# Mutating a nanobody against the putative HNH nuclease YajD

Target, the putative HNH nuclease YajD from Bacilli (possibly one domain of it): MPMMKICKCGKIIPIDKRRCSYCDKENPEKYNNKIRHERYDKLRRNKQSKSFYNSKAWRMTRVSALSRDNYLCVHCLLDGHILPAEEVDHIIPIKVDWGKRLSLDNLQSLCFKCHRVKTRADKLKYKELQV

Starting binder, a 125-residue nanobody: QVQLVESGGGSVQAGGSLRLSCAASGQITPNYVFGWFRQAPGKEREGVAALFRKNGAAYYADSVKGRFTVSLDNAKNTVYLQMNSLKPEDTALYYCAAWDIEKSDGKYYLTDNYWGQGTQVTVSA

Modelled complex:
Amino acid sequence: MPMMKICKCGKIIPIDKRRCSYCDKENPEKYNNKIRHERYDKLRRNKQSKSFYNSKAWRMTRVSALSRDNYLCVHCLLDGHILPAEEVDHIIPIKVDWGKRLSLDNLQSLCFKCHRVKTRADKLKYKELQV
Amino acid sequence: QVQLVESGGGSVQAGGSLRLSCAASGQITPNYVFGWFRQAPGKEREGVAALFRKNGAAYYADSVKGRFTVSLDNAKNTVYLQMNSLKPEDTALYYCAAWDIEKSDGKYYLTDNYWGQGTQVTVSA
């Protein structure tokens, strides 16, 4: 009587086989690892962003950008209106290009409304920000 | 009182260059902000560039970034707009503007604003 064993999927196979033909072709651990890596990368980027915005380096750079911009919303200025800035915005979001997070050339001072408009436009422009 | 006089407009073929000048006369404080605006026929006026006199920081509309440069000559009180790689869609009446801005009690006040008469720029295909 030939020796038989049970594949991890429950099928009975010859003892000289590692797996049934279905399990050999399928790699559910590889598929799950891809999903796990994607979730891990998203969580890591969110934690990195929160830590960055709390940093001393950001607080100092933010003040430099505001001072450069005379504490005015530069989008309103280009519309011919003078309104105070409430936010310092990354022209290229930090989730898109981390290396430019402290570059003054990548910063602009915006009012609340212009910042919301710009944030929505970024979500349409960059796949890294699409949920 | 501040008066603004634009010059340097004209006609040019696509790919060409022009330099607009805006001579400012009168009492100009360090807090002034200068701007260039344009209005094409049948369109609303749009901002092109802005420059803070205080520190020389400059901002541009997306449609002109990399092609236009705003600058200031403090000795002449003259704001320039260097326009390179001109396109037919740049055809418009170009205006110089200036704002005198004051901060008081945590709020910004526009104490005065001034506009020039405009100078025509025409870019043919």

The site is a stretch of the target with helical residues (S67 to D69, V74, L77 to D79) and loop residues (N70, L72, G80 to L83). The binder's CDR2 faces R68 to N70, its CDR3 reaches toward L72 and I82, and its framework meets L78 and G80. Numbering is sequential along each chain and follows no antibody scheme.

All structures and outcomes here are computed predictions, and none has been confirmed by experiment. Each round mutates the incumbent, the best design so far, and is compared with it.

## The binder residues around the target's V74 and L77

### Round 1: What does Y59M do in CDR2?

Result: Computed binding goes down, and the starting design remains the incumbent. The binder's Y59 hydrogen-bonds to the target's R68 and D69 and rests against V74. With methionine, the complex cannot be placed reliably. Methionine has neither a ring nor a hydroxyl, so it probably cannot serve this mix of polar and nonpolar neighbors.

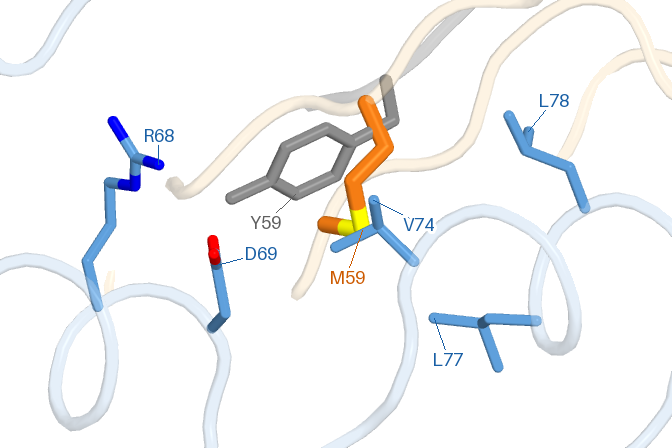
Y59M beside the target's R68, D69 and V74, with the old side chain gray, the new one orange and target residues blue. Here and below, any dashes link polar atoms that lie close in one sampled model; the text goes by what most predictions agree on, which may be fewer bonds.

### Round 2: How does D112Y in CDR3 fare?

Result: Predicted affinity rises sharply, and D112Y is carried forward. The binder's aspartate makes no consistent contact with the target. Tyrosine lies against the target's L77 and G80 and hydrogen-bonds to the L77 backbone. A ring with a polar tip seems well suited to a nonpolar patch with exposed main chain.

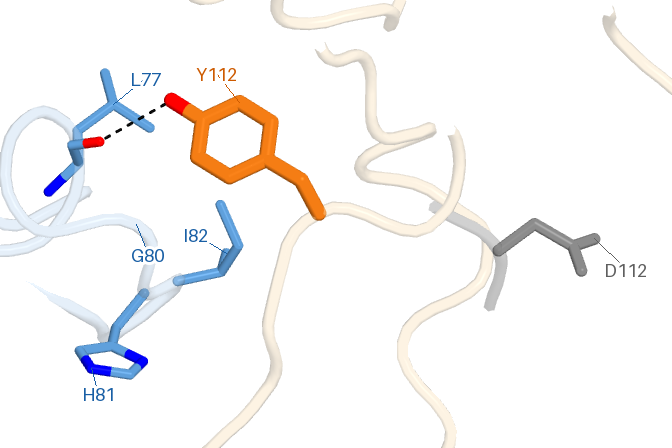
D112Y near the target's L77, G80 and I82, with the old binder laid onto the new pose.

## CDR2 and the surface from the target's D69 to L78

### Round 3: What follows from F52K in CDR2?

Result: The variant scores far below the incumbent and is dropped. The binder's F52 spans the target's D69, N70, L72 and L77, whereas the lysine variant yields no dependable model of the complex. A flexible, charged chain is probably a poor substitute for a flat ring between leucines, even with the acidic D69 nearby.

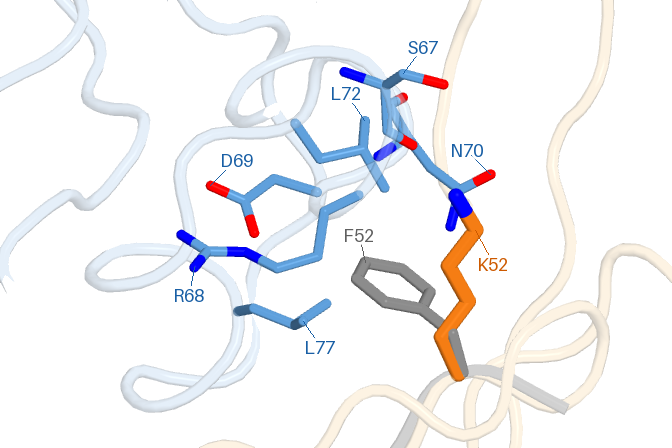
F52K near the target's D69, N70, L72 and L77, with the variant laid onto the earlier pose.

### Round 4: And F52Y at the same position?

Result: This mutation is predicted to be severely damaging and is not kept. The ring's contacts with the target's D69, N70, L72 and L77 give way to an uncertain pose. Tyrosine adds only a hydroxyl, which suggests that the spot lacks either room or a partner for a polar group.

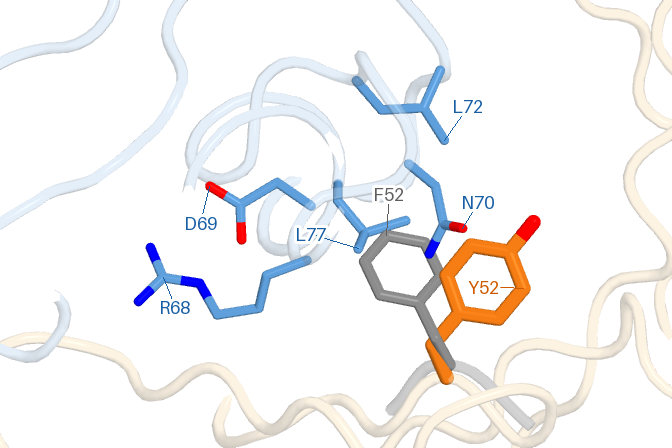
F52Y beside the target's D69, N70, L72 and L77.

### Round 5: What happens when F52Y joins W99Y and Y108W in CDR3?

Result: The modelled interface deteriorates greatly, so the incumbent stands. The binder's Y52 retains only the target's N70. Position 99 moves from I82 to G80, and position 108, which only grazed I82 to P84, now lies against L72. F52Y alone does comparable harm, so little can be inferred about the CDR3 mutations.

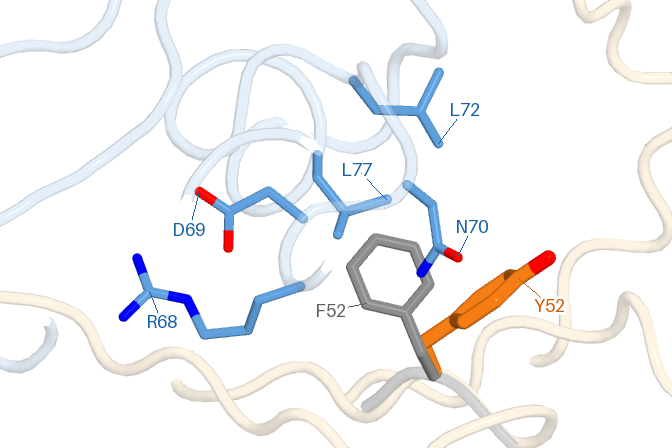
F52Y, one of this round's mutations, with the target's N70, L72 and L77.

### Round 6: How do F52S, Y59L and Y112E work together?

Result: Computed binding goes down steeply, and all are discarded. The binder's S52 merely brushes the target's N70. L59 touches V74 and L77 but loses the hydrogen bond to D69, and E112 has no lasting contact.

The binder also shifts: its V33 and A50 leave the target's L77, its F37 moves onto L77 and I82, and its N55 loses the bond to the R68 backbone. Removing these rings together probably costs too much nonpolar surface, though no single mutation can be blamed.

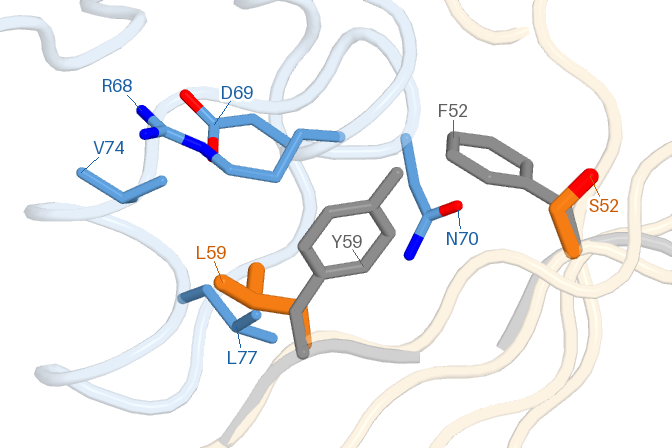
Y59L and F52S near the target's D69, N70, V74 and L77, with the old binder laid onto the new pose.

### Round 7: What about F52R with T111P and Y112N?

Result: Predicted affinity falls a long way, leaving the incumbent in place. The new pose is too uncertain to read contacts from. The mutations remove both binder rings that meet the target's L77, and put proline where T111 skimmed G80 to I82. Lost packing and a stiffer CDR3 backbone are both plausible causes.

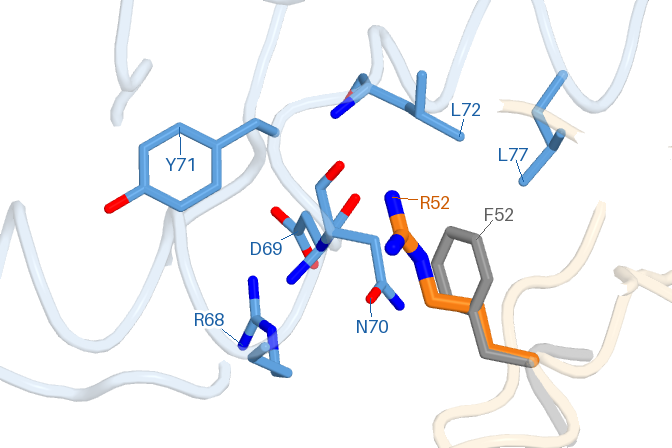
F52R near the target's D69, N70, L72 and L77, with the variant laid onto the earlier pose.

### Round 8: What is the effect of A50T in CDR2?

Result: It is predicted to be tolerated, with no clear gain, so alanine stays. The binder's A50 touches the target's L77, and threonine reaches L78 as well. There appears to be room for a slightly larger side chain, but the extra contact brings no evident benefit.

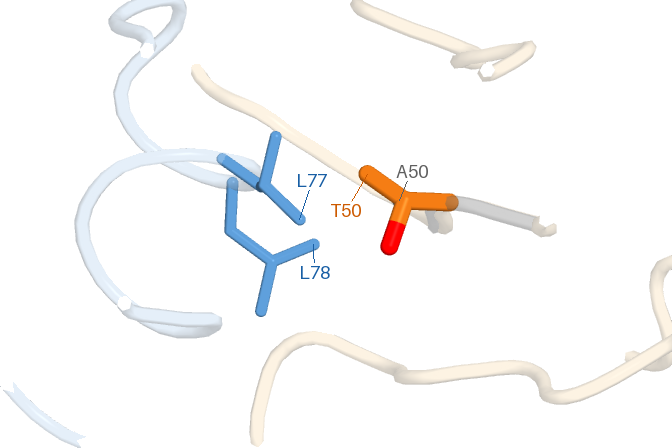
A50T beside the target's L77 and L78, with the old binder laid onto the new pose.

## The binder loops facing the target's N70 and I82

### Round 9: What comes of K54N in CDR2 with I101W and T111V in CDR3?

Result: The modelled interface improves, and all three mutations enter the incumbent. The binder's K54 had only slight contact with the target's N70, whereas N54 hydrogen-bonds to it. W101 extends the isoleucine's contact with N70 to include L72 and I82. V111 gives up threonine's marginal contact with G80 to I82.

The pairing of amides and the broader ring are both plausible sources of the gain, but this round cannot separate them.

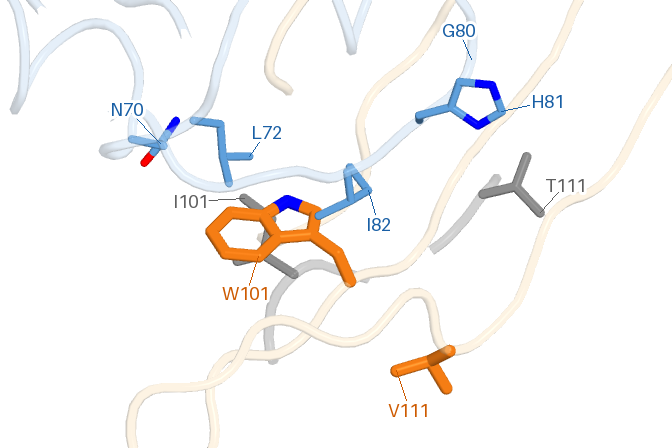
I101W and T111V with the target's N70, L72, G80 and I82.

### Round 10: How does L110N in CDR3 compare?

Result: It scores above the incumbent and replaces it. The binder's L110 leaned on the target's I82. N110 instead forms a backbone-to-backbone hydrogen bond with I82 and touches L83. Elsewhere, the binder's V33 gains I82, and Y112 recovers its packing and backbone hydrogen bond at L77, which had lapsed.

The new bond at position 110 uses main-chain atoms, so the small polar side chain probably helps indirectly, by letting the loop settle against the target.

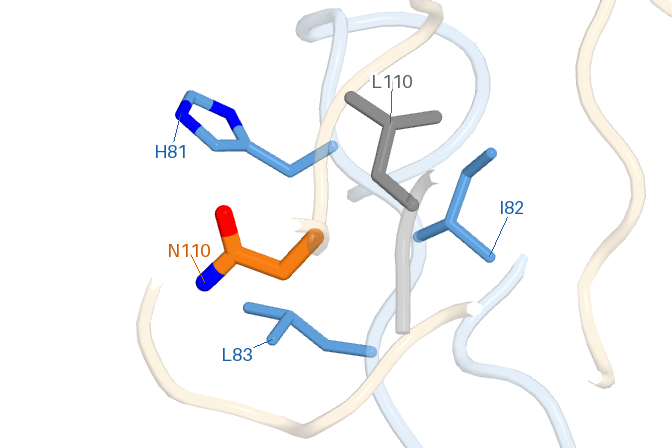
L110N beside the target's H81, I82 and L83.

### Round 11: What does S104G do in CDR3?

Result: Computed binding holds about level, and serine is retained. The binder's S104 touches the target's I82, while glycine makes no regular contact. That small contact seems to contribute little.

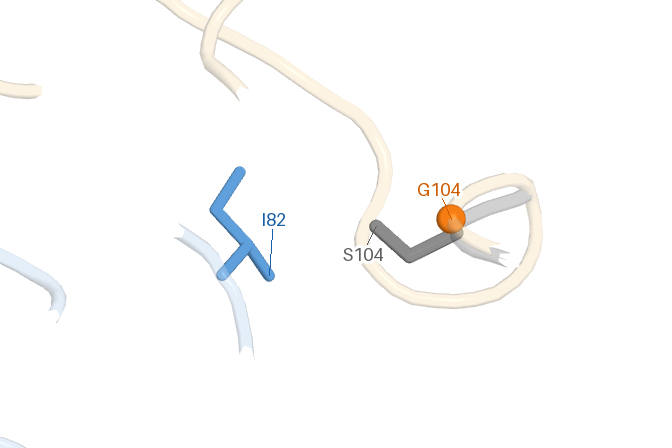
S104G near the target's I82.

### Round 12: How does the combination of F52N, W101L and N110L fare?

Result: The set is predicted to be highly damaging and is rejected. No trustworthy pose emerges. The binder gives up the F52 and W101 rings, both of which cover the target's N70 and L72, and reverses the mutation that brought the backbone bond to I82. Each change may contribute.

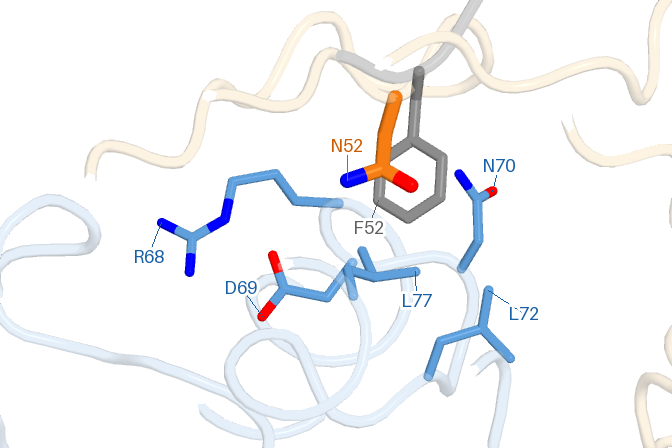
F52N near the target's D69, N70, L72 and L77, with the variant laid onto the earlier pose.

### Round 13: What changes with N110D?

Result: Predicted affinity is essentially unchanged, and the incumbent keeps asparagine. The binder's D110 preserves the backbone hydrogen bond with the target's I82 but loses the L83 contact. This suggests that a short polar side chain, charged or neutral, is enough to allow the main-chain pairing.

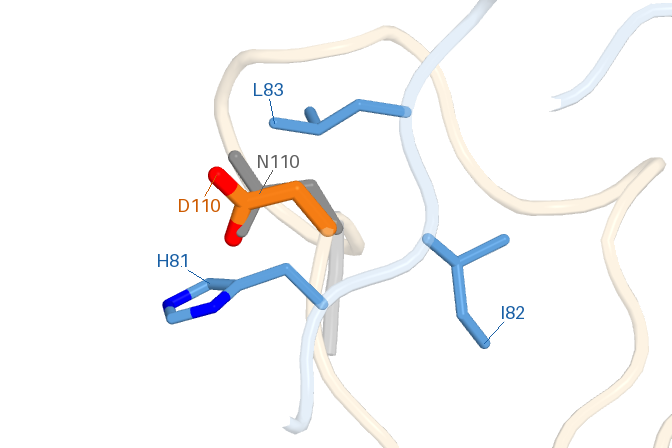
N110D beside the target's H81, I82 and L83.

## CDR2 at the target's R68 to N70, and CDR3 near I82

### Round 14: What is the effect of F52H?

Result: Computed binding goes down by a wide margin, so phenylalanine stays. The binder's H52 touches and hydrogen-bonds to the target's N70, but abandons D69, L72 and L77. The pose shifts, with the binder's V33 losing I82 and its N110 losing both I82 and L83. A hydrogen bond from a smaller, polar ring apparently cannot replace the nonpolar packing.

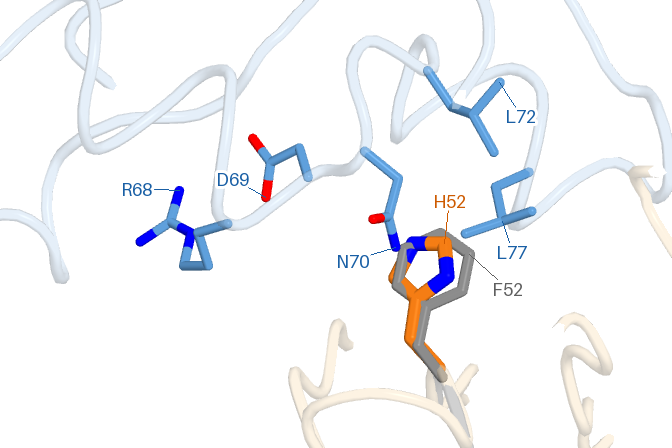
F52H near the target's D69, N70, L72 and L77, with the old binder laid onto the new pose.

### Round 15: What do N54S and N55L in CDR2 do alongside S104A?

Result: The variant scores well below the incumbent, a large loss, and is set aside. The binder's S54 still hydrogen-bonds to the target's N70. L55 lies against R68 but loses asparagine's bond to its backbone, and A104 leaves I82.

The binder's F52 gains V74, and its A57 and Y59 gain R68, while V33 loses I82 and N110 loses L83. Since leucine's side chain cannot hydrogen-bond, N55L is a reasonable suspect, but it is not tested alone.

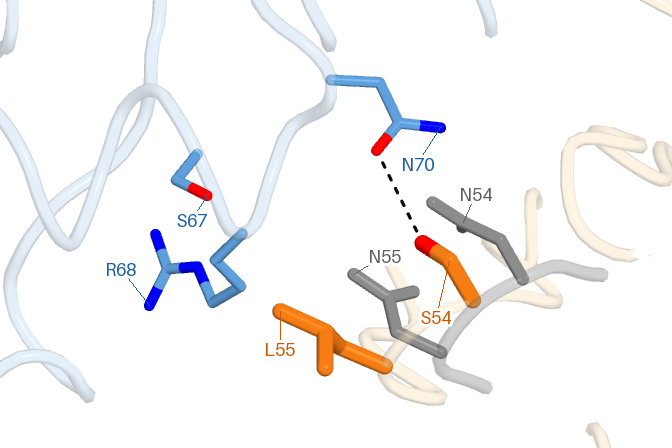
N55L and N54S with the target's S67, R68 and N70.

### Round 16: How does S104T in CDR3 fare?

Result: The modelled interface is neither better nor worse, and the incumbent stands. Like glycine, threonine at binder position 104 lacks serine's contact with the target's I82, which again looks dispensable.

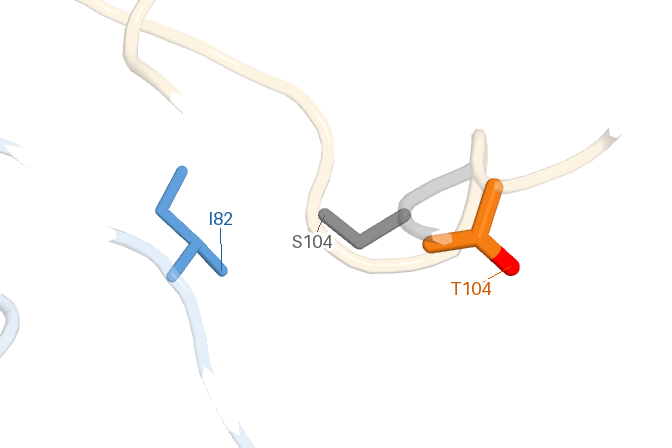
S104T near the target's I82.

### Round 17: What follows from F52L?

Result: Predicted affinity falls, and the mutation is not adopted. The binder's L52 keeps the target's D69 and N70 but no longer reaches L72 or L77. The binder's Y59 picks up L77, while V33 loses I82 and N110 loses L83. The loss is milder than with lysine, tyrosine or histidine, which suggests that leucine has suitably nonpolar chemistry but too little reach.

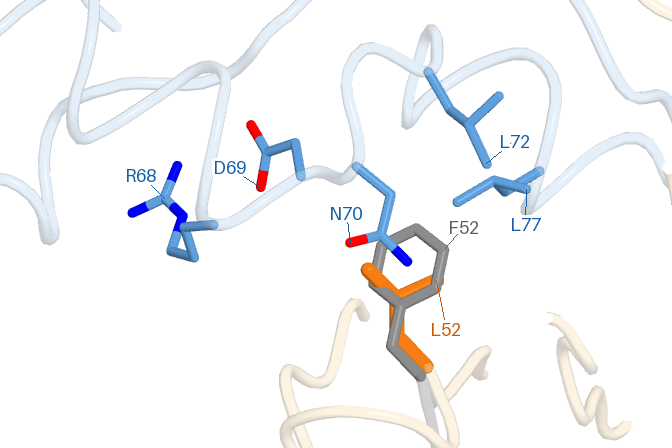
F52L beside the target's D69, N70, L72 and L77.

## The resulting complex

The best design is the one from round 10, carrying K54N, I101W, L110N, T111V and D112Y. It scores far above the start, and its interface is predicted with confidence.

Final binder: QVQLVESGGGSVQAGGSLRLSCAASGQITPNYVFGWFRQAPGKEREGVAALFRNNGAAYYADSVKGRFTVSLDNAKNTVYLQMNSLKPEDTALYYCAAWDWEKSDGKYYNVYNYWGQGTQVTVSA

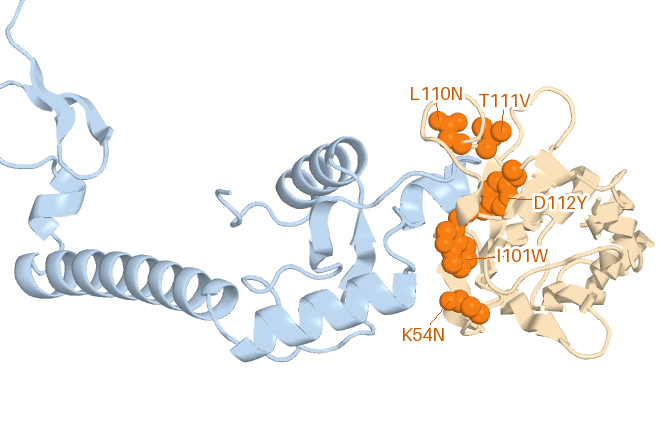
The whole final complex, with the target pale blue, the binder pale orange and the side chains that differ from the start as orange spheres.

## What this target wants from a binder

The predictions favor aromatic cover for the target's nonpolar residues. Binder position 52 does best as phenylalanine, spanning D69, N70, L72 and L77. Tyrosine at 112, which covers L77, G80 and I82 and bonds to the L77 backbone, gives the largest gain from a single mutation. Tyrosine also suits position 59, between D69 and V74. W99 meets I82 and W101 meets N70 and L72, though neither is tested in isolation.

The favored design also hydrogen-bonds through small residues: the binder's N54 to the target's N70, N55 to the R68 backbone, and the main chains of G47 and N110 to those of L78 and I82. Asparagine or aspartate suits position 110 better than leucine. Positions 50 and 104 accept the small substitutions tried there singly, without gain.

The predictions argue against polar, charged or smaller replacements for F52, even an added hydroxyl, and against giving up the tyrosines at 59 and 112.